Designing a nanobody against a VapC family toxin

The target is a type II toxin-antitoxin system VapC family toxin from Nostocales.

Target sequence: MKRTYIDSCVLIAAARLDNRDQICQEALKILASAERYFISSYYVKFEVLPHAIRNKNNLEAEFYETFFDSVHEWVEPNQQLLECAYNEIIKNNNGLSGIDAIHVAAALIGKADELITAEKKEKPICQVKSIKVITLRK

Starting nanobody, numbered sequentially along the chain: QVQLQESGGGLVQPGGSLRLSCAASGSISRITNSGWYRQAPGKQREPVAISIFPLAEEYAEPVKGRFTISRDNAQNKVYLQMNSLKPEDTAVYYCWLRVAGSGPSSWGQGTQVTVSS

Nothing here is measured in an assay; all structures and effects on binding are computed predictions.

Q: Is complex formation with the target predicted to be favoured or disfavoured by E58L in the binder's framework?

A: Favoured. The glutamate rests against target L28, while the leucine reaches both L28 and K29. A nonpolar side chain probably suits this helical surface, since even lysine offers a hydrocarbon stem to lean on. Elsewhere, binder S105 gains a hydrogen bond to the backbone of target A34, and binder W96 loses contact with target A32. E58L is carried forward.

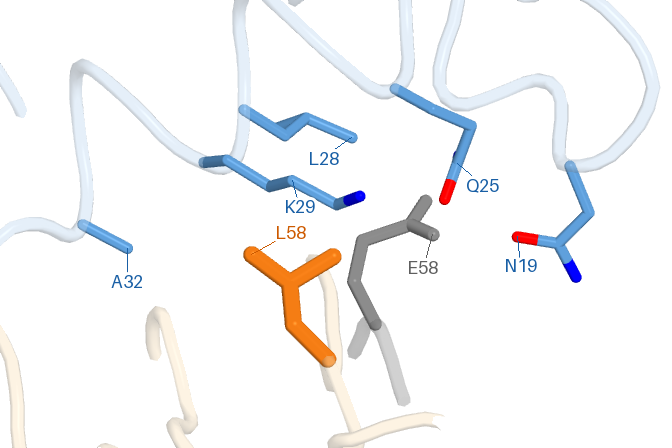
E58L, with the old side chain in gray, the new one in orange, and target residues including L28 and K29 in blue. Dashes in these pictures mark polar contacts in a single prediction; a bond that most other predictions lack is treated as absent in the text.

Q: Might I52L, in CDR2, make this nanobody a weaker predicted binder?

A: Not weaker, just about equivalent in the prediction. The isoleucine touches target A32, and the leucine adds L28. However, binder R98 and A100 lose their packing against target S70 and D69, respectively, so gains and losses may cancel. The substitution is not kept.

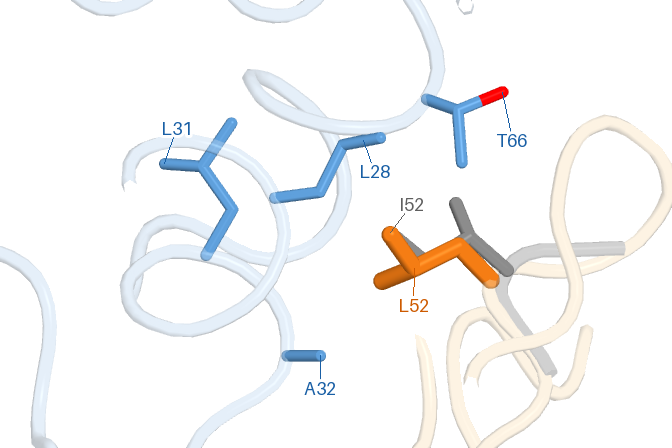
I52L beside target L28, L31, A32 and T66.

Q: Would the mutant combining framework L58H with G101W, G103A and P104L in CDR3 be a stronger or a weaker candidate for binding?

A: Far weaker, the prediction suggests. In the best design so far, L58 lies against target L28 and K29, G101 forms a backbone hydrogen bond with target D69, G103 grazes target H72, and P104 meets target M1. The mutant cannot be placed reliably on the target. Replacing two glycines may distort the loop, but no single substitution can be blamed, and all are dropped.

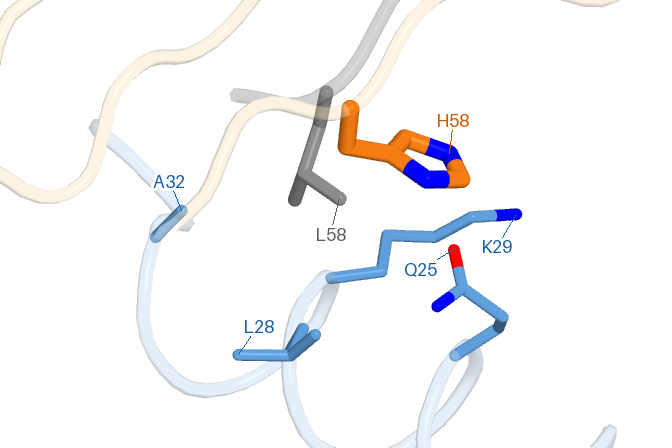
L58H beside target Q25, L28, K29 and A32.

Q: Is complex formation favoured or disfavoured by R30G in CDR1, L58I in the framework, and W96H and S102Y in CDR3?

A: Strongly disfavoured, as modelled. Beforehand, R30 makes a salt bridge with target D69 and a hydrogen bond to target T66, neither of which a glycine has the side chain to make. Binder L58 meets target L28 and K29, W96 meets target A34, and S102 brushes target H72. No dependable complex emerges afterwards, so the cause stays unresolved and the mutant is set aside.

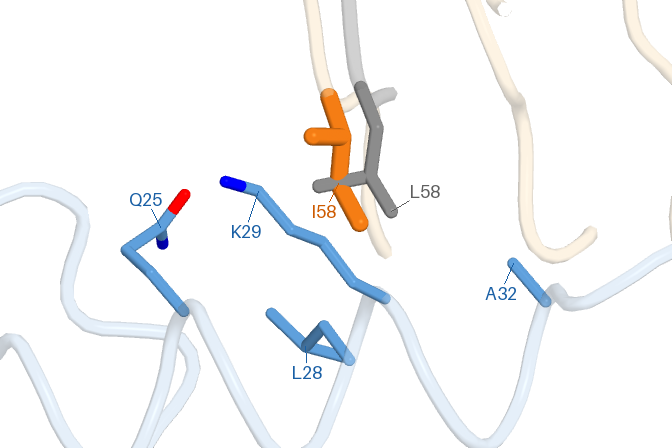
L58I beside target Q25, L28, K29 and A32.

Q: Could you tell me whether S105I, in CDR3, weakens predicted binding?

A: Yes, it gives a weaker predicted binder. The serine hydrogen-bonds to the backbone of target A34. Isoleucine is larger, nonpolar and branched close to the main chain, but the mutant's placement is too uncertain for contacts to show which difference matters. The best design so far stands.

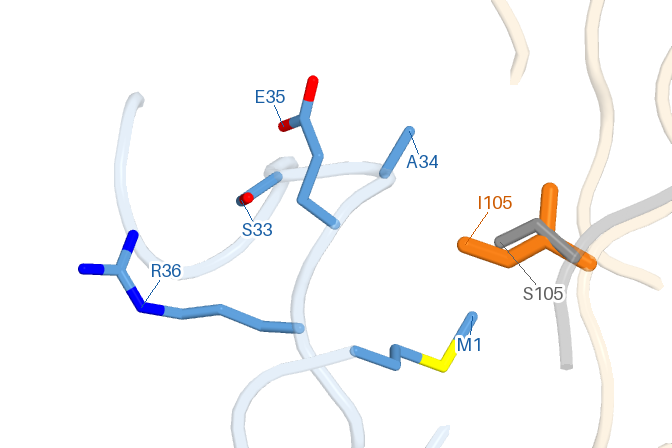
S105I near target M1, A34 and R36.

Q: Would the mutant with N33T in CDR1 and S102T, P104E and S105L in CDR3 be a stronger or a weaker candidate?

A: Far stronger, by prediction. Where S102 only skims target H72, T102 makes a hydrogen bond to it through the backbone. E104 trades the proline's contact with target M1 for a hydrogen bond to target Y37. L105 gives up the serine's bond and nestles against target M1, A34 and Y37, a patch that plausibly suits a hydrophobic side chain.

Binder position 33 loses its faint contacts with target L31, A32 and S70. Hydrogen bonds from binder R30 to target T66 and from binder Y37 to target A34 also go. The new CDR3 contacts seem to outweigh these losses, though the credit belongs to the group. All four substitutions are carried forward.

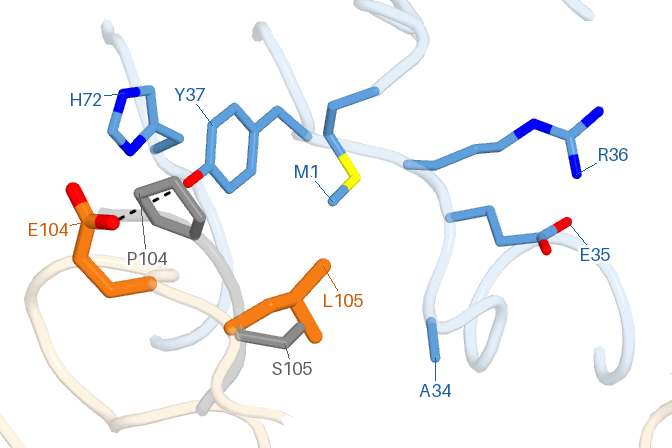
S105L and P104E among target M1, A34, Y37 and H72.

Q: Does A56I, in CDR2, favour or disfavour the modelled complex?

A: Neither; predicted formation is essentially unaffected. The alanine only just reaches target L17, whereas the isoleucine packs against it. This extra hydrophobic contact brings no evident benefit, and A56 stays.

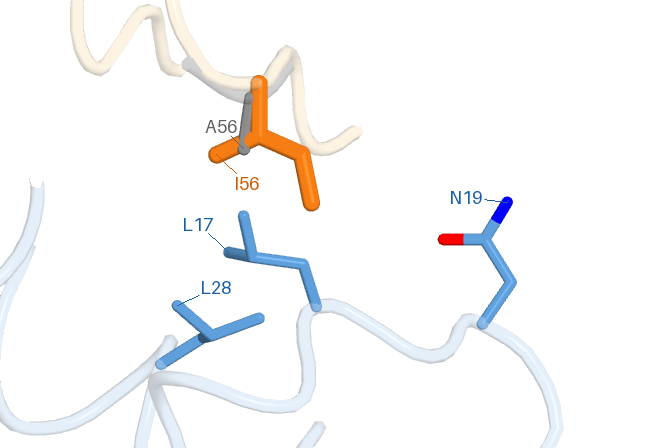
A56I near target L17, N19 and L28.

Q: Is T32S, in CDR1, expected to make a weaker binder?

A: Yes, a weaker one is predicted. Both side chains hydrogen-bond to target S70 and pack against it, but only threonine also rests on target T66 and D69. Its extra methyl group probably fills space that serine leaves empty. T32 is retained.

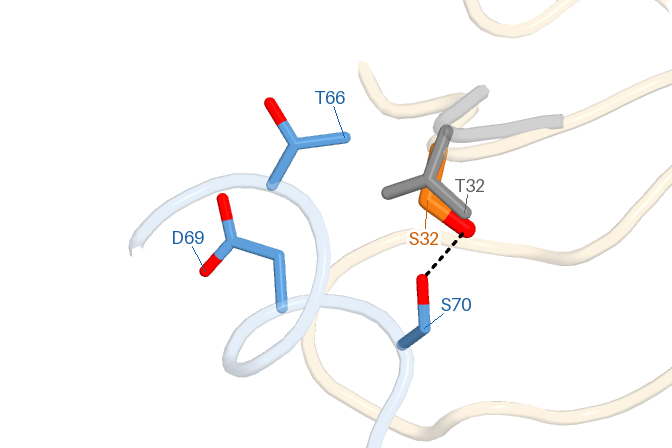
T32S beside target T66, D69 and S70.

Q: Would combining P54S in CDR2, L58V in the framework, and R98K and T102V in CDR3 give a stronger or a weaker candidate?

A: Weaker, as computed. R98 hydrogen-bonds to the backbone of target S33 and R36 and lies against target F38 and S70, whereas K98 only leans on target H72. Lysine lacks arginine's broad, flat head, which can bridge several acceptors. V102 loses the bond to target H72, and binder T32 and E104 lose their hydrogen bonds too.

V58 still meets target L28, and S54 lacks the proline's light touch on target E62. Gains elsewhere, including binder F53 against target F63, apparently do not compensate. R98K is a plausible cause but is not tested alone. Nothing is kept.

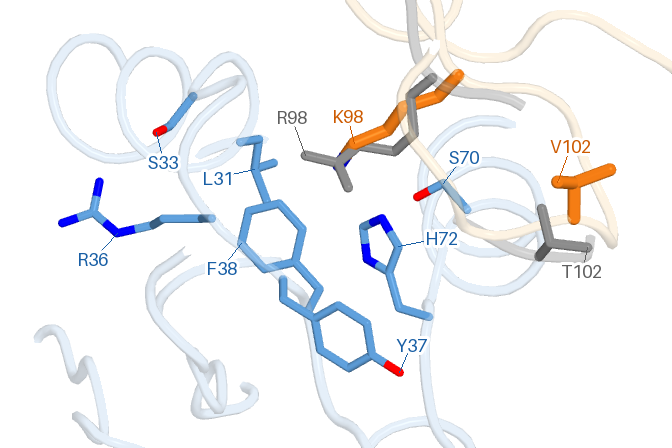
R98K and T102V among target S33, R36, F38, S70 and H72.

Q: Is complex formation favoured or disfavoured by P54G, in CDR2?

A: Favoured, in the prediction. The proline scarcely touches target E62, and the glycine makes no lasting contact. The gains are next door: binder I52 reaches target L28, and binder F53 settles against target L31 and F63. Removing the rigid proline probably lets the loop fit these hydrophobic residues more closely. P54G joins the best design so far.

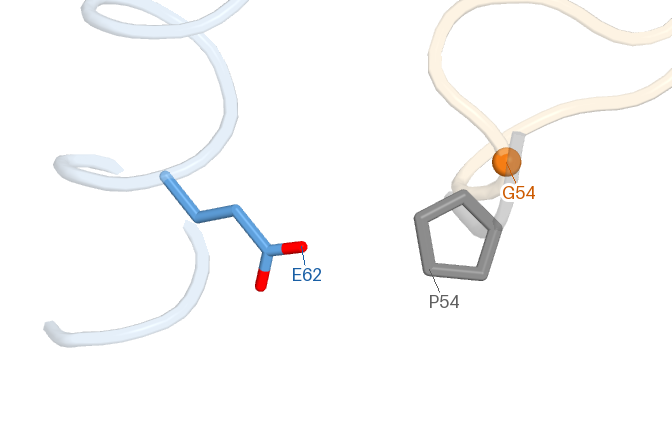
P54G near target E62.

Q: Might A56V, in CDR2, weaken predicted binding?

A: No, predicted binding is about equivalent. The alanine now rests on target L28, and the valine meets target L17 instead, apparently an even exchange of nonpolar contacts. Binder T32 also loses its packing on target D69, at no evident cost. The substitution is not adopted.

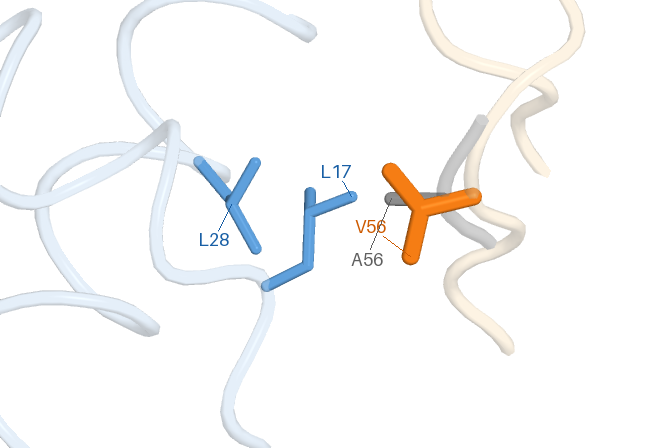
A56V beside target L17 and L28.

Q: Would the CDR1 mutant S29T be a stronger or a weaker candidate for binding?

A: Neither; it is modelled as about equivalent. Neither serine nor threonine holds a contact with the target, so the added methyl group seems to have nothing to act on. S29 stays.

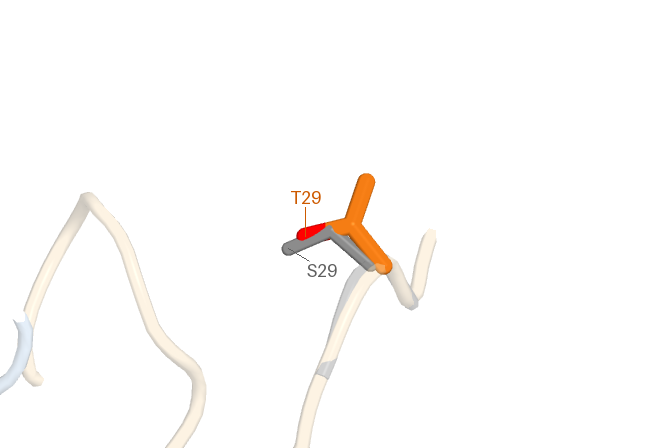
S29T, with no target residue close enough to be drawn.

Q: Does T33I, in CDR1, favour or disfavour complex formation?

A: It is predicted to disfavour it. The threonine brushes target L31, and the isoleucine only brushes L31 and A32. Meanwhile, binder T32, F53 and L105 lose contact with target D69, L31 and M1, respectively. The bulkier nonpolar side chain may unsettle the surrounding fit while adding little itself. T33 is retained.

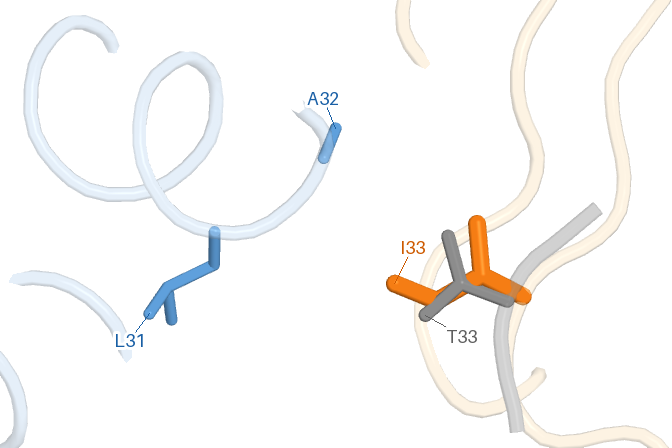
T33I near target L31 and A32.

Q: Could you tell me whether R30Y in CDR1, with R98Y, G103F and L105P in CDR3, makes a weaker predicted binder?

A: Yes, a much weaker one is predicted. The substitutions remove the arginine that pairs with target D69, the arginine that holds the backbone of target S33 and R36, and the leucine on target M1, A34 and Y37. They also put a large ring where G103 skirts the target. With no trustworthy structure for the complex, these effects cannot be separated. The mutant is discarded.

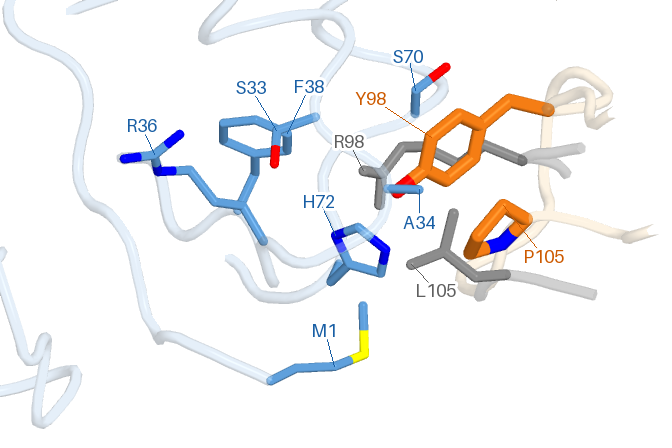
R98Y and L105P among target M1, S33, A34, R36 and F38.

Q: Would G103A alone, in CDR3, give a stronger or a weaker candidate?

A: Far weaker, according to the prediction. The glycine lightly touches target Y37 and the stretch from D69 to H72, while the alanine presses on H72. Binder R30 gains a hydrogen bond to target T66, and target D69 gains contact with binder A100 but loses it with binder T32. These shifts do not explain so large a drop. The loop may need glycine's small size or its unusual backbone angles. G103 stays.

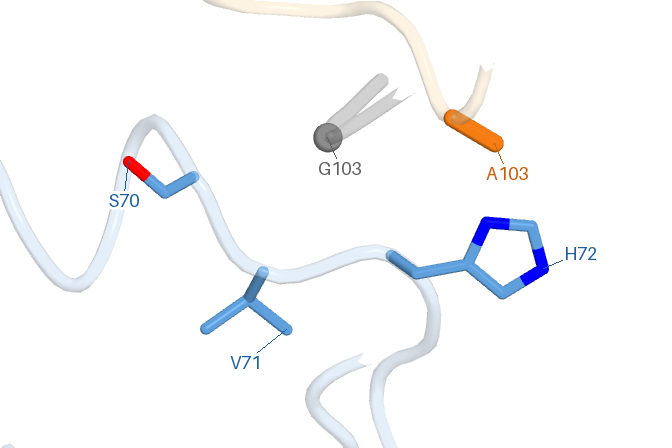
G103A beside target S70, V71 and H72.

Q: Is complex formation favoured or disfavoured by L105E, in CDR3?

A: Disfavoured, as computed. The leucine sits against target M1, A34 and Y37, whereas the glutamate only grazes M1, A34, R36 and H72. A charged group probably suits this largely nonpolar patch poorly. Among other shifts, binder R98 bonds to the backbone of target L31 in place of R36, and binder T32 loses its bond to target S70. L105 is retained.

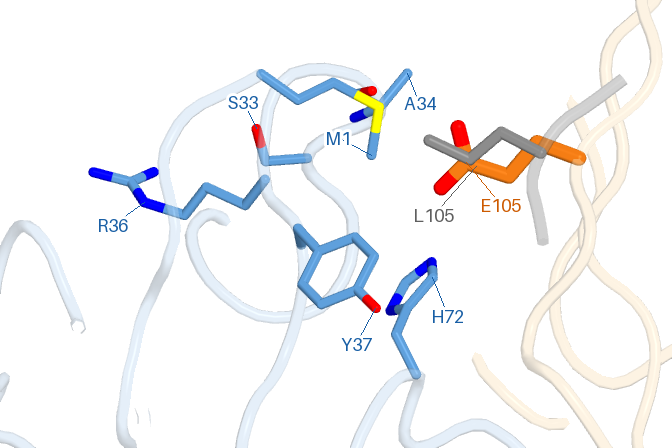
L105E among target M1, A34, R36, Y37 and H72.

Q: Is T32V in CDR1, with T102S, E104P and L105S in CDR3, expected to make a weaker binder?

A: Yes, binding is predicted to weaken. Valine keeps threonine's contact with target T66 and packs on S70, but loses D69 and has no hydroxyl to bond with S70. The CDR3 substitutions restore the starting residues, giving up the bonds to target H72 and Y37 and the leucine's packing, although P104 regains target M1. Either loop could account for the decline, and none of the substitutions is kept.

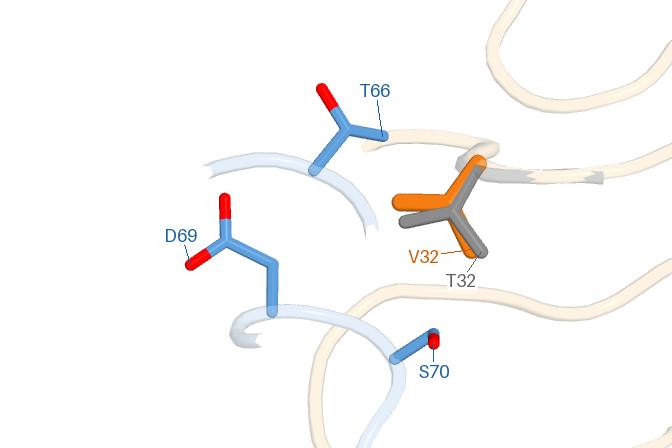
T32V beside target T66, D69 and S70.

The best design overall carries N33T, P54G, E58L, S102T, P104E and S105L. It is predicted to bind far better than the starting nanobody, with a confidently modelled interface.

Final sequence: QVQLQESGGGLVQPGGSLRLSCAASGSISRITTSGWYRQAPGKQREPVAISIFGLAELYAEPVKGRFTISRDNAQNKVYLQMNSLKPEDTAVYYCWLRVAGTGELSWGQGTQVTVSS

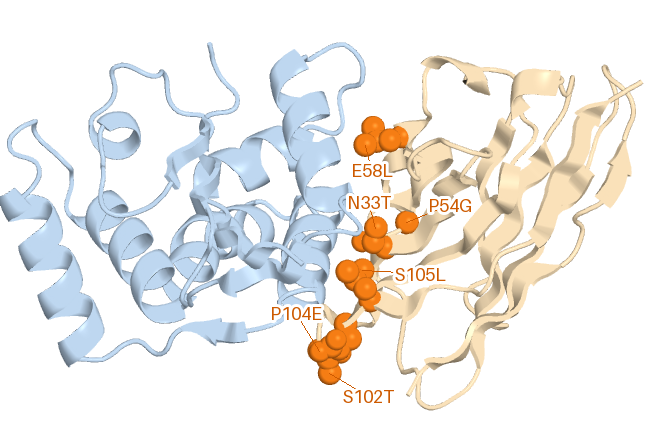
The final complex, with the target in pale blue, the binder in pale orange, and side chains that differ from the start as orange spheres.

Against this target, the predictions favour hydrophobic side chains along its helices. Binder I50, I52, A56 and L58 cover the region of target L28, K29 and A32, while binder F53 and L55 gather around target F63, apparently helped by a flexible glycine at 54. Binder Y37, W96 and W107 surround target A34, and leucine at 105 extends that packing to target M1 and Y37.

The favoured design also has well-placed polar groups. R30 pairs with target D69, T32 combines packing with a bond to target S70, and R98 holds the backbone of target S33 and R36. Binder G101, T102 and E104 hydrogen-bond to target D69, H72 and Y37, respectively. Of these positions, only 32 is tested alone.

The predictions argue for keeping glycine at binder position 103, where even alanine is very costly, and for avoiding serine at 32, isoleucine at 33, and glutamate at 58 or 105. Isoleucine at 105 also fares poorly in the original CDR3, so hydrophobicity alone seems insufficient: the side chain's shape and the loop around it probably have to fit as well.